Designing a minibinder against a mycobacterial glutaredoxin

The starting design is a helical minibinder of 91 residues that rests mainly on its third helix against the target, a glutaredoxin from Mycobacteriaceae. All structures and binding effects here are model predictions, not experimental findings.

Target: MITAMLYMQPGCIESVSAAAVLAEHRVPFLTQDVRTSEDAAVEVVDWYRTDRPDDVPATPVVVLLGGEVCFGAMQLHAHLSGLGEMTEAVAA

Starting design: NKNFSKKEIQLLALKIMEDDLKEFLKSGKSPYEFFKEKKEEIIKYVKEHPEYKDMSEESLKKLLKQARTYLRFAKKPGMLEEIMEEVKRRQ

Backbone model:
Amino acid sequence: MITAMLYMQPGCIESVSAAAVLAEHRVPFLTQDVRTSEDAAVEVVDWYRTDRPDDVPATPVVVLLGGEVCFGAMQLHAHLSGLGEMTEAVAA
Amino acid sequence: NKNFSKKEIQLLALKIMEDDLKEFLKSGKSPYEFFKEKKEEIIKYVKEHPEYKDMSEESLKKLLKQARTYLRFAKKPGMLEEIMEEVKRRQ
């Protein structure tokens, strides 16, 4: 089941990194190419206006079915790694 | 102010939006256009219901974001049925 939406620009290093992070954590995702989909581009701007109104809208943006929105590959990596670290810390 | 769990927010958002997701798919509107109309109705629903009227601002923001997320995923073929099945499985 698809559980993530990745708004990206193909060939952009940041976007490719976000896809790699999702694949590494086995998160099934759909890509939305903001260069070819006006709706995708509008949605990226809208997510920024809602959550990061002081920032210039940029890709990648990852929307998780559970409602989390990650702005950039670094934030996505930290989010998914934080879940792993929480599990490991509890086990210790 | 009452905080709601991620699961509670997912279930409530689907409960509120279930018929609206079907209407959305028939409407031809973008997720953005449809949500602009629906946002105030969701807020009103929360404030009118005793179980939810004390919902924290943080939880309300998450609820609204969850509703927007469902609109985006439901636009993909077959995803509405998958969303409803997955949420029912978690009940």
């Amino acid at each position: 089941m698809i559980t993530a939406m990745l708004y990206m620009q193909p060939g952009c290093i940041e976007s490719v990194s976000a896809a790699a992070v999702l694949a590494e954590h086995r998160v099934p995702f759909l890509t939305q190419d903001v260069r070819t989909s006006e709706d995708a581009a509008v949605e990226v701007v809208d997510w920024y206006r809602t959550d990061r109104p002081d920032d210039v809208p940029a890709t990648p943006v990852v929307v998780l079915l559970g409602g989390e929105v990650c702005f950039g590959a670094m934030q996505l990596h930290a989010h998914l790694s934080g879940l792993g670290e929480m599990t490991e810390a509890v086990a210790a | 102010n009452k905080n709601f769990s991620k699961k509670e927010i997912q279930l409530l958002a689907l409960k509120i939006m279930e018929d609206d997701l079907k209407e959305f798919l028939k409407s031809g509107k973008s997720p953005y256009e449809f949500f602009k109309e629906k946002k105030e109705e969701i807020i009103k629903y929360v404030k009118e219901h005793p179980e939810y009227k004390d919902m924290s601002e943080e939880s309300l923001k998450k609820l609204l974001k969850q509703a927007r997320t469902y609109l985006r995923f439901a636009k993909k073929p077959g995803m509405l049925e998958e969303i409803m099945e997955e949420v029912k499985r978690r009940q």

Along that helix, the binder's Thr69, Tyr70 and Phe73 meet the target's Leu65, and Phe73 also covers target residues Thr3, Ala4 and Met5. The binder's Lys65, Gln66 and Arg68 supply polar contacts, while its fourth helix lies by the target's N-terminus. Each mutant carries one change to the binder and is compared with the incumbent, the best design so far.

1. Q: By your best estimate, does glutamate in place of Phe73 strengthen, weaken or preserve binding? A: It weakens it, by this estimate. The phenylalanine lies on the target's Thr3, Ala4, Met5 and Leu65, whereas the mutant cannot be placed reliably on the target. A charge is probably unwelcome on this largely nonpolar patch, though losing the ring may matter as much.

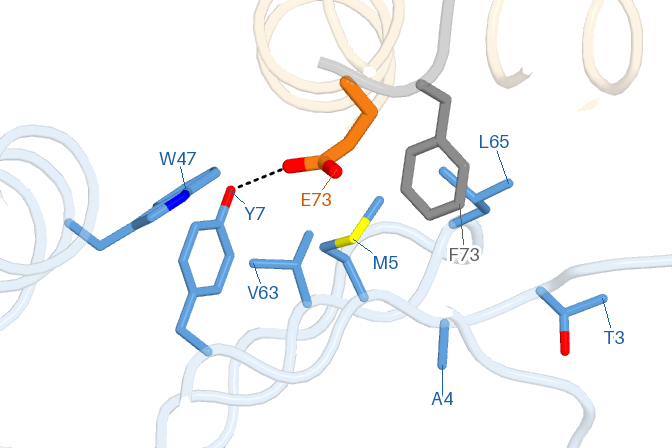
Glutamate in place of Phe73 near target Met5, Val63 and Leu65, with the old side chain gray, the new one orange and the target's residues blue. In every panel, a dashed line is a polar contact in that particular model; the text counts only contacts that most of the models share.

2. Q: In the model, does leucine in place of Phe73 tighten or loosen the complex? A: It loosens the modelled complex. Again no dependable binding arrangement emerges. Leucine is nonpolar, so hydrophobicity alone seems insufficient to replace the ring.

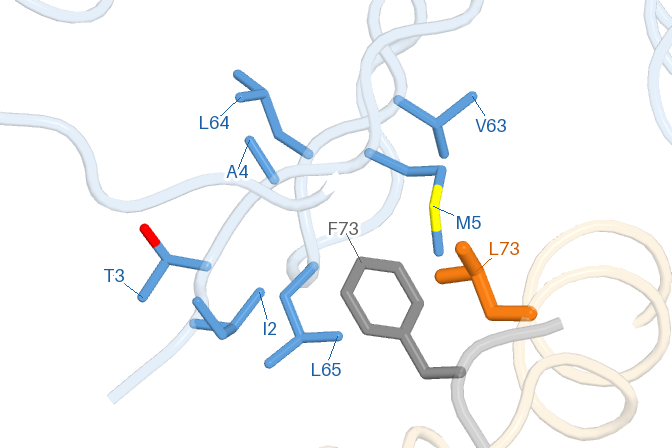
Leucine in place of Phe73, beside target Thr3, Met5 and Leu65.

3. Q: What would you anticipate from isoleucine in place of Phe73? A: A decline in predicted binding. The mutant's position on the target is uncertain, so its contacts cannot be read. A branched side chain presumably cannot match the breadth of a flat ring.

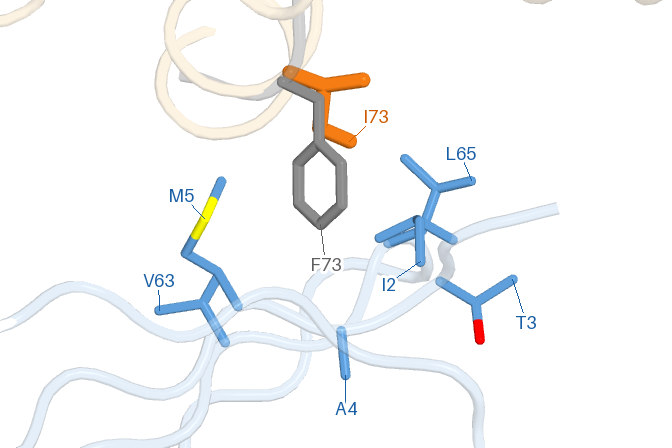
Isoleucine in place of Phe73, laid onto the earlier design's pose near target Ala4, Met5 and Leu65.

4. Q: Is the mutant with lysine in place of Arg68 predicted to bind more strongly? A: Yes, it appears to, and it becomes the incumbent. Arginine hydrogen-bonds to the target's Thr50. Lysine keeps that bond, forms a salt bridge with the target's Asp46 and lies against its Trp47. The slimmer side chain may fit this stretch of target helix better while offering the same charge.

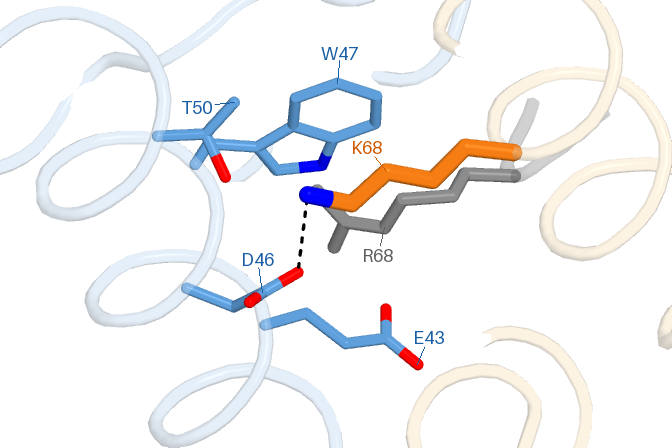
Lysine in place of Arg68, with target Asp46, Trp47 and Thr50.

5. Q: Does valine in place of Phe73 hurt binding? A: Yes, predicted binding suffers badly. In the incumbent, the ring also reaches the target's Val63 and Leu64, bridging them to the strand around its Met5. Valine is probably far too short for that span, and the model finds no convincing placement for the mutant.

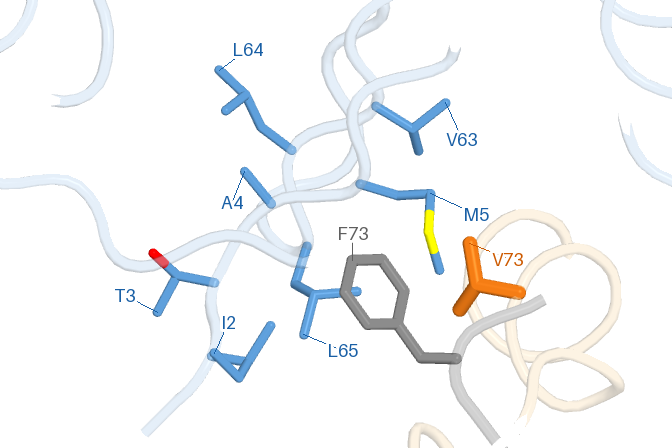
Valine in place of Phe73, near target Met5, Val63, Leu64 and Leu65.

6. Q: Where does leucine in place of Gln66 stand relative to the incumbent? A: Behind it in predicted binding. Glutamine hydrogen-bonds to the target's backbone at Leu65 and Gly67, while leucine only grazes that loop. The binder's Lys6 and Tyr32 also lose touch with target Gly66 and Asp46, respectively. Exposed backbone seems to call for a polar partner.

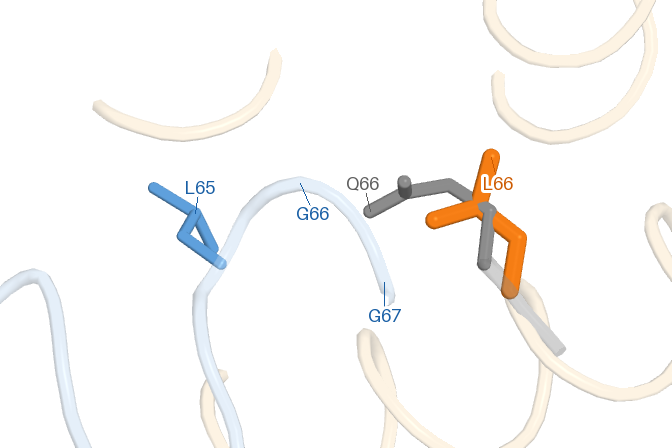
Leucine in place of Gln66, beside target Leu65, Gly66 and Gly67.

7. Q: Would you estimate that serine in place of Thr69 strengthens, weakens or preserves binding? A: It weakens it greatly, by this estimate. Threonine nestles against the target's Val63 and Leu65. Serine trades that packing for a hydrogen bond to the backbone of target Leu64, and the binder's Lys65 leaves target Val69. Nonpolar bulk, even one methyl group, apparently outweighs the new bond.

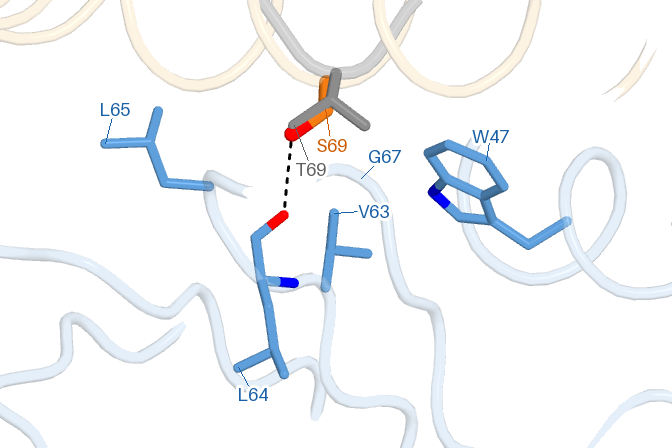
Serine in place of Thr69, among target Val63, Leu64 and Leu65.

8. Q: Does isoleucine in place of Lys75 tighten or loosen the computed complex? A: It loosens it. From the third helix, lysine forms salt bridges with the target's Asp39 and Glu43, whereas isoleucine makes no lasting contact. This acidic patch likely rewards a long, positively charged side chain.

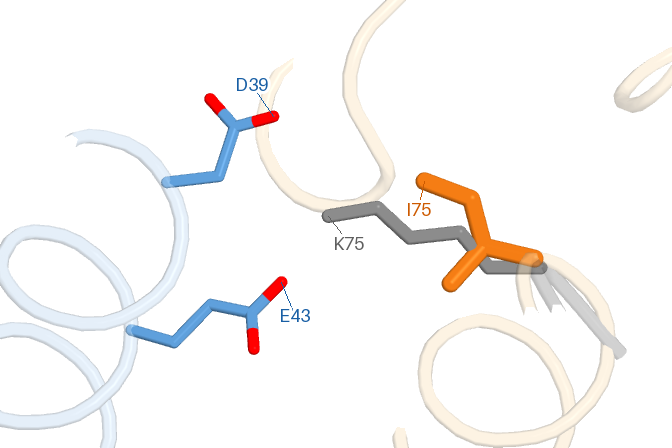
Isoleucine in place of Lys75, opposite target Asp39 and Glu43.

9. Q: If you tried tyrosine in place of Arg72, what would you expect? A: An improvement in predicted binding, giving a new incumbent. Arginine, on the third helix, lies against the target's Glu43 and pairs with its Asp46. Tyrosine stays against Glu43 and adds the target's Trp47. The binder's Lys76 now pairs with target Glu43 and its Tyr32 meets target Arg49. Both Arg72's and Lys68's salt bridges to Asp46 are lost, so the aromatic packing and these adjustments appear to more than compensate.

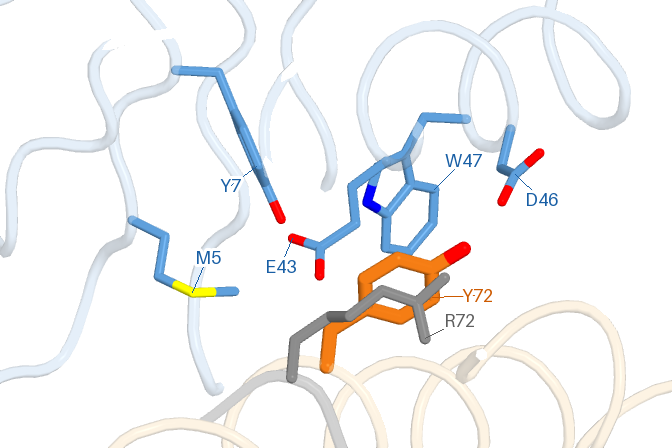
Tyrosine in place of Arg72, with target Glu43, Asp46 and Trp47.

10. Q: Is glutamine in place of Glu82 predicted to give stronger binding? A: No, it appears comparable, and the incumbent stays. Either side chain rests on the target's Met1 from the fourth helix, suggesting that the charge matters little. Elsewhere, the binder's Lys76 gains packing on target Gln32 while its Ile83 loses target Leu65.

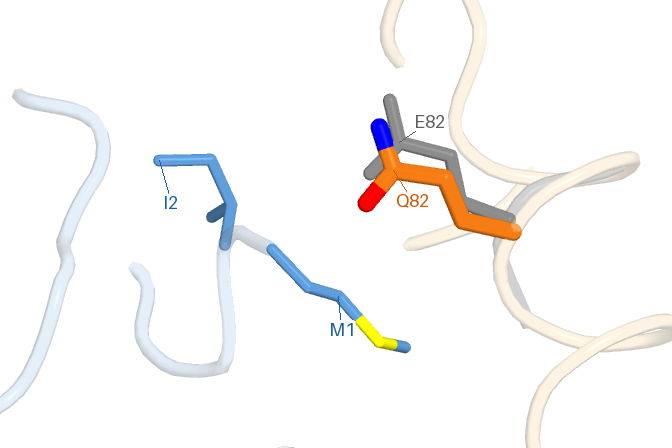
Glutamine in place of Glu82, near target Met1 and Ile2.

11. Q: Does glutamine in place of Lys76 hurt binding? A: No, predicted binding is essentially unchanged, and lysine is kept. From the loop after the third helix, both residues lie on the target's Met5 and Leu30 and hydrogen-bond to its Gln32. The salt bridge to target Glu43 goes, as do the contacts of binder Ile83 and Glu86 with target Leu65 and Met1. These seem to be dispensable.

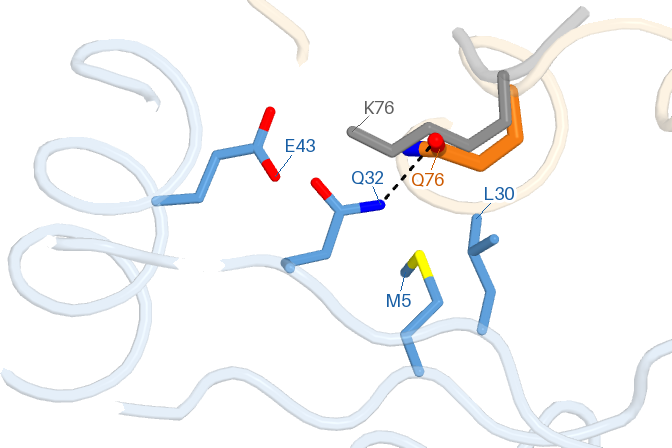
Glutamine in place of Lys76, with target Met5, Leu30, Gln32 and Glu43.

12. Q: How does lysine in place of Tyr32 compare with the incumbent? A: It falls behind in predicted binding. Tyrosine reaches from the second helix across the target's Asp46, Arg49 and Thr50. Lysine forms a salt bridge with Asp46 but gives up the rest. Broad coverage seems worth more here than a charge pair.

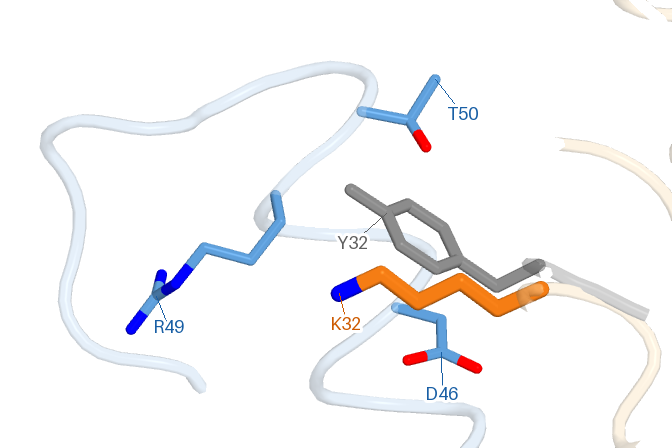
Lysine in place of Tyr32, facing target Asp46, Arg49 and Thr50.

13. Q: What is your estimate for tryptophan in place of Tyr70: stronger, weaker or preserved binding? A: Weaker, by this estimate. Both rings lean on the target's Leu65. The binder's Ile83 loses that same leucine, while its Lys76 gains packing on target Gln32. Those shifts also occur without penalty in mutant 10, so the contacts leave this decline unexplained.

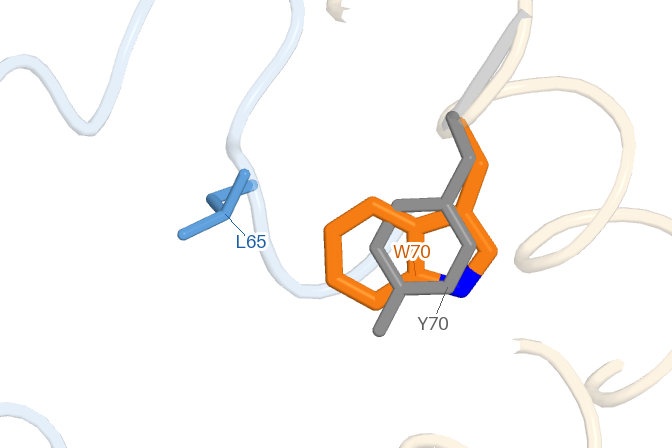
Tryptophan in place of Tyr70, beside target Leu65.

14. Q: In the model, does histidine in place of Tyr72 tighten or loosen the complex? A: It loosens the modelled complex. Histidine still touches the target's Glu43 and Trp47, but the binder's Lys76 loses its salt bridge to Glu43. Since mutant 11 tolerates losing that bridge, the likelier cause is that a smaller, more polar ring packs less well.

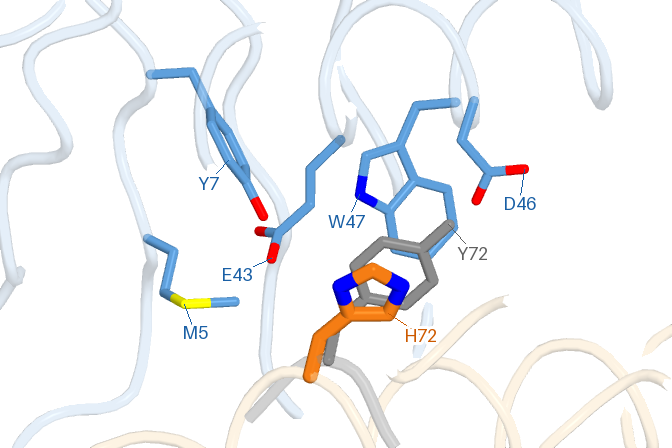
Histidine in place of Tyr72, with target Glu43 and Trp47.

15. Q: What outcome would you anticipate from isoleucine in place of Thr69? A: An improvement in predicted binding, and this mutant takes over as incumbent. Threonine at this stage touches the target's Leu65 and Gly67. Isoleucine leaves Leu65, keeps Gly67 and reaches the target's Trp47, Val63 and Val69, while the binder's Gln10 gains a hydrogen bond to the backbone of target Gly66. Taken with the serine result, this suggests a hydrophobic hollow that threonine only partly fills.

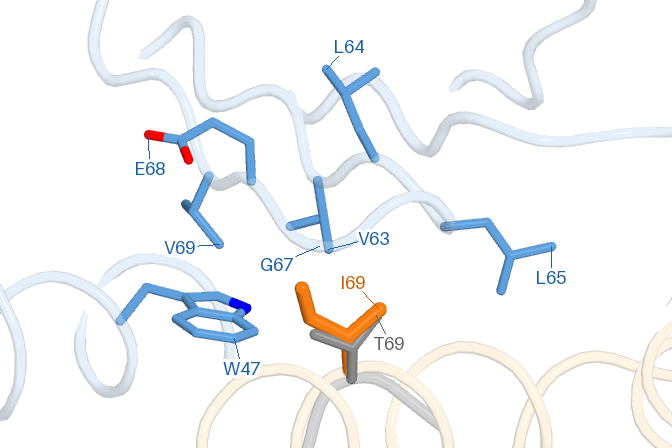
Isoleucine in place of Thr69, among target Trp47, Val63, Gly67 and Val69.

16. Q: In this incumbent, is glutamine in place of Glu82 predicted to bind more strongly? A: No, it again appears comparable, and glutamate stays. Glutamine keeps the contact with the target's Met1 and adds a hydrogen bond to the backbone of its Ile2. At an exposed edge, such a bond may merely replace one to water.

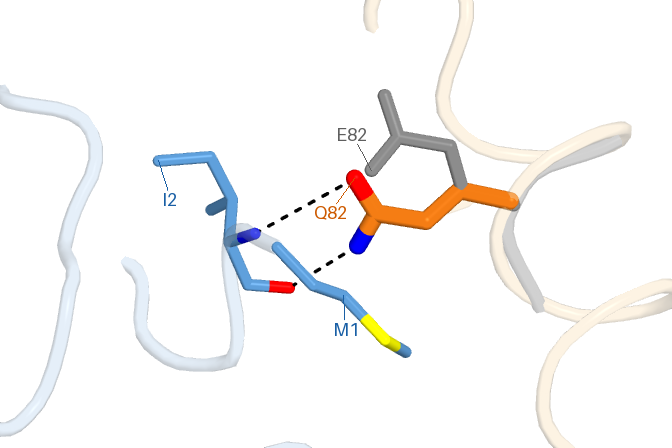
Glutamine in place of Glu82, alongside target Met1 and Ile2.

17. Q: With Ile69 and Tyr72 now present, does isoleucine in place of Phe73 hurt binding? A: Yes, severely, according to the prediction. Isoleucine retains the target's Val63 and Leu65 but loses its Thr3, Ala4, Met5 and Leu64. The binder's Glu86 picks up target Leu65, and its Tyr32 slips off target Thr50. Better neighbours evidently cannot make up for the ring's reach.

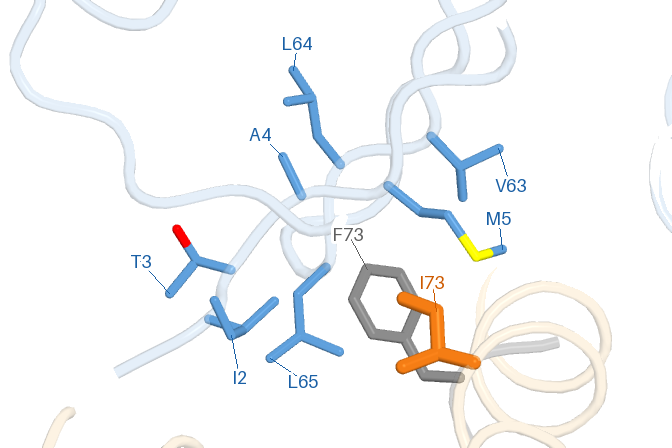
Isoleucine in place of Phe73, near target Thr3, Met5, Val63 and Leu65.

18. Q: Where does asparagine in place of Glu86 stand against the incumbent? A: Level with it in predicted binding, so the change is not kept. Both residues touch the target's Met1 from the fourth helix, a contact that seems to need neither glutamate's length nor its charge.

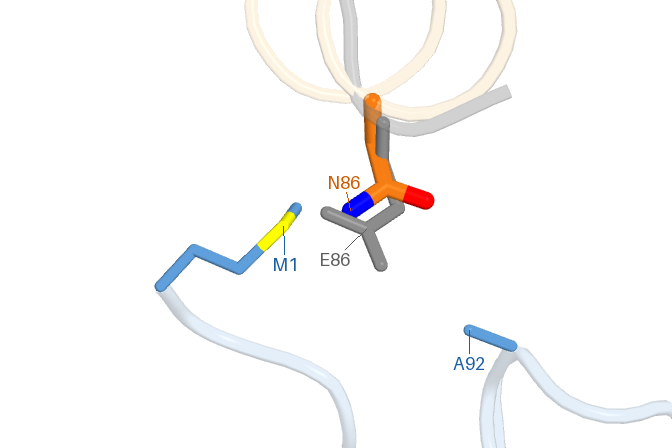
Asparagine in place of Glu86, near target Met1 and Ala92.

The best design overall is mutant 15, which carries lysine in place of Arg68, isoleucine in place of Thr69 and tyrosine in place of Arg72. It is predicted to bind far better than the starting design, with a confidently modelled interface.

Final design: NKNFSKKEIQLLALKIMEDDLKEFLKSGKSPYEFFKEKKEEIIKYVKEHPEYKDMSEESLKKLLKQAKIYLYFAKKPGMLEEIMEEVKRRQ

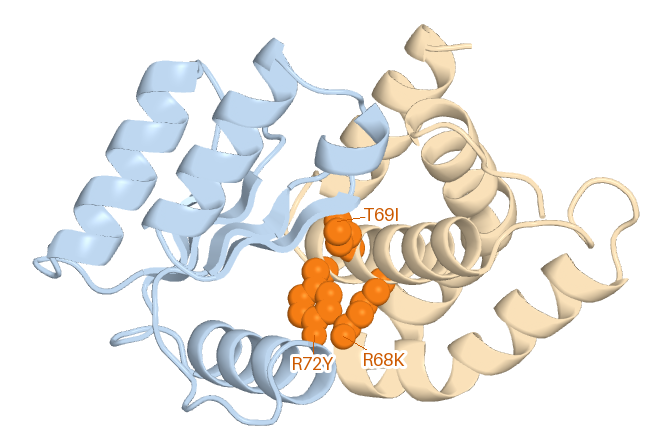
The whole final complex, with the target pale blue, the binder pale orange and the side chains that differ from the start as orange spheres.

What, then, does this target want? The predictions favor a nonpolar core on the binder's third helix. Phe73 spans the target's strands around Met5 and Val63, Ile69 fills the space by target Trp47, Val63 and Val69, and Tyr72 meets that same tryptophan. Around the core, they favor the binder's Lys68 against target Trp47 and Thr50, Lys75 facing target Asp39 and Glu43, and Gln66 bonding to the target's loop backbone. Tyrosine is preferred at binder positions 32 and 70, while positions 76, 82 and 86 tolerate the neutral amides tried.

The predictions argue against smaller or charged side chains at binder position 73, histidine at 72, tryptophan at 70, and aliphatic replacements at 66 or 75. They also discourage trading packing for a polar contact, as serine does at 69 and lysine at 32.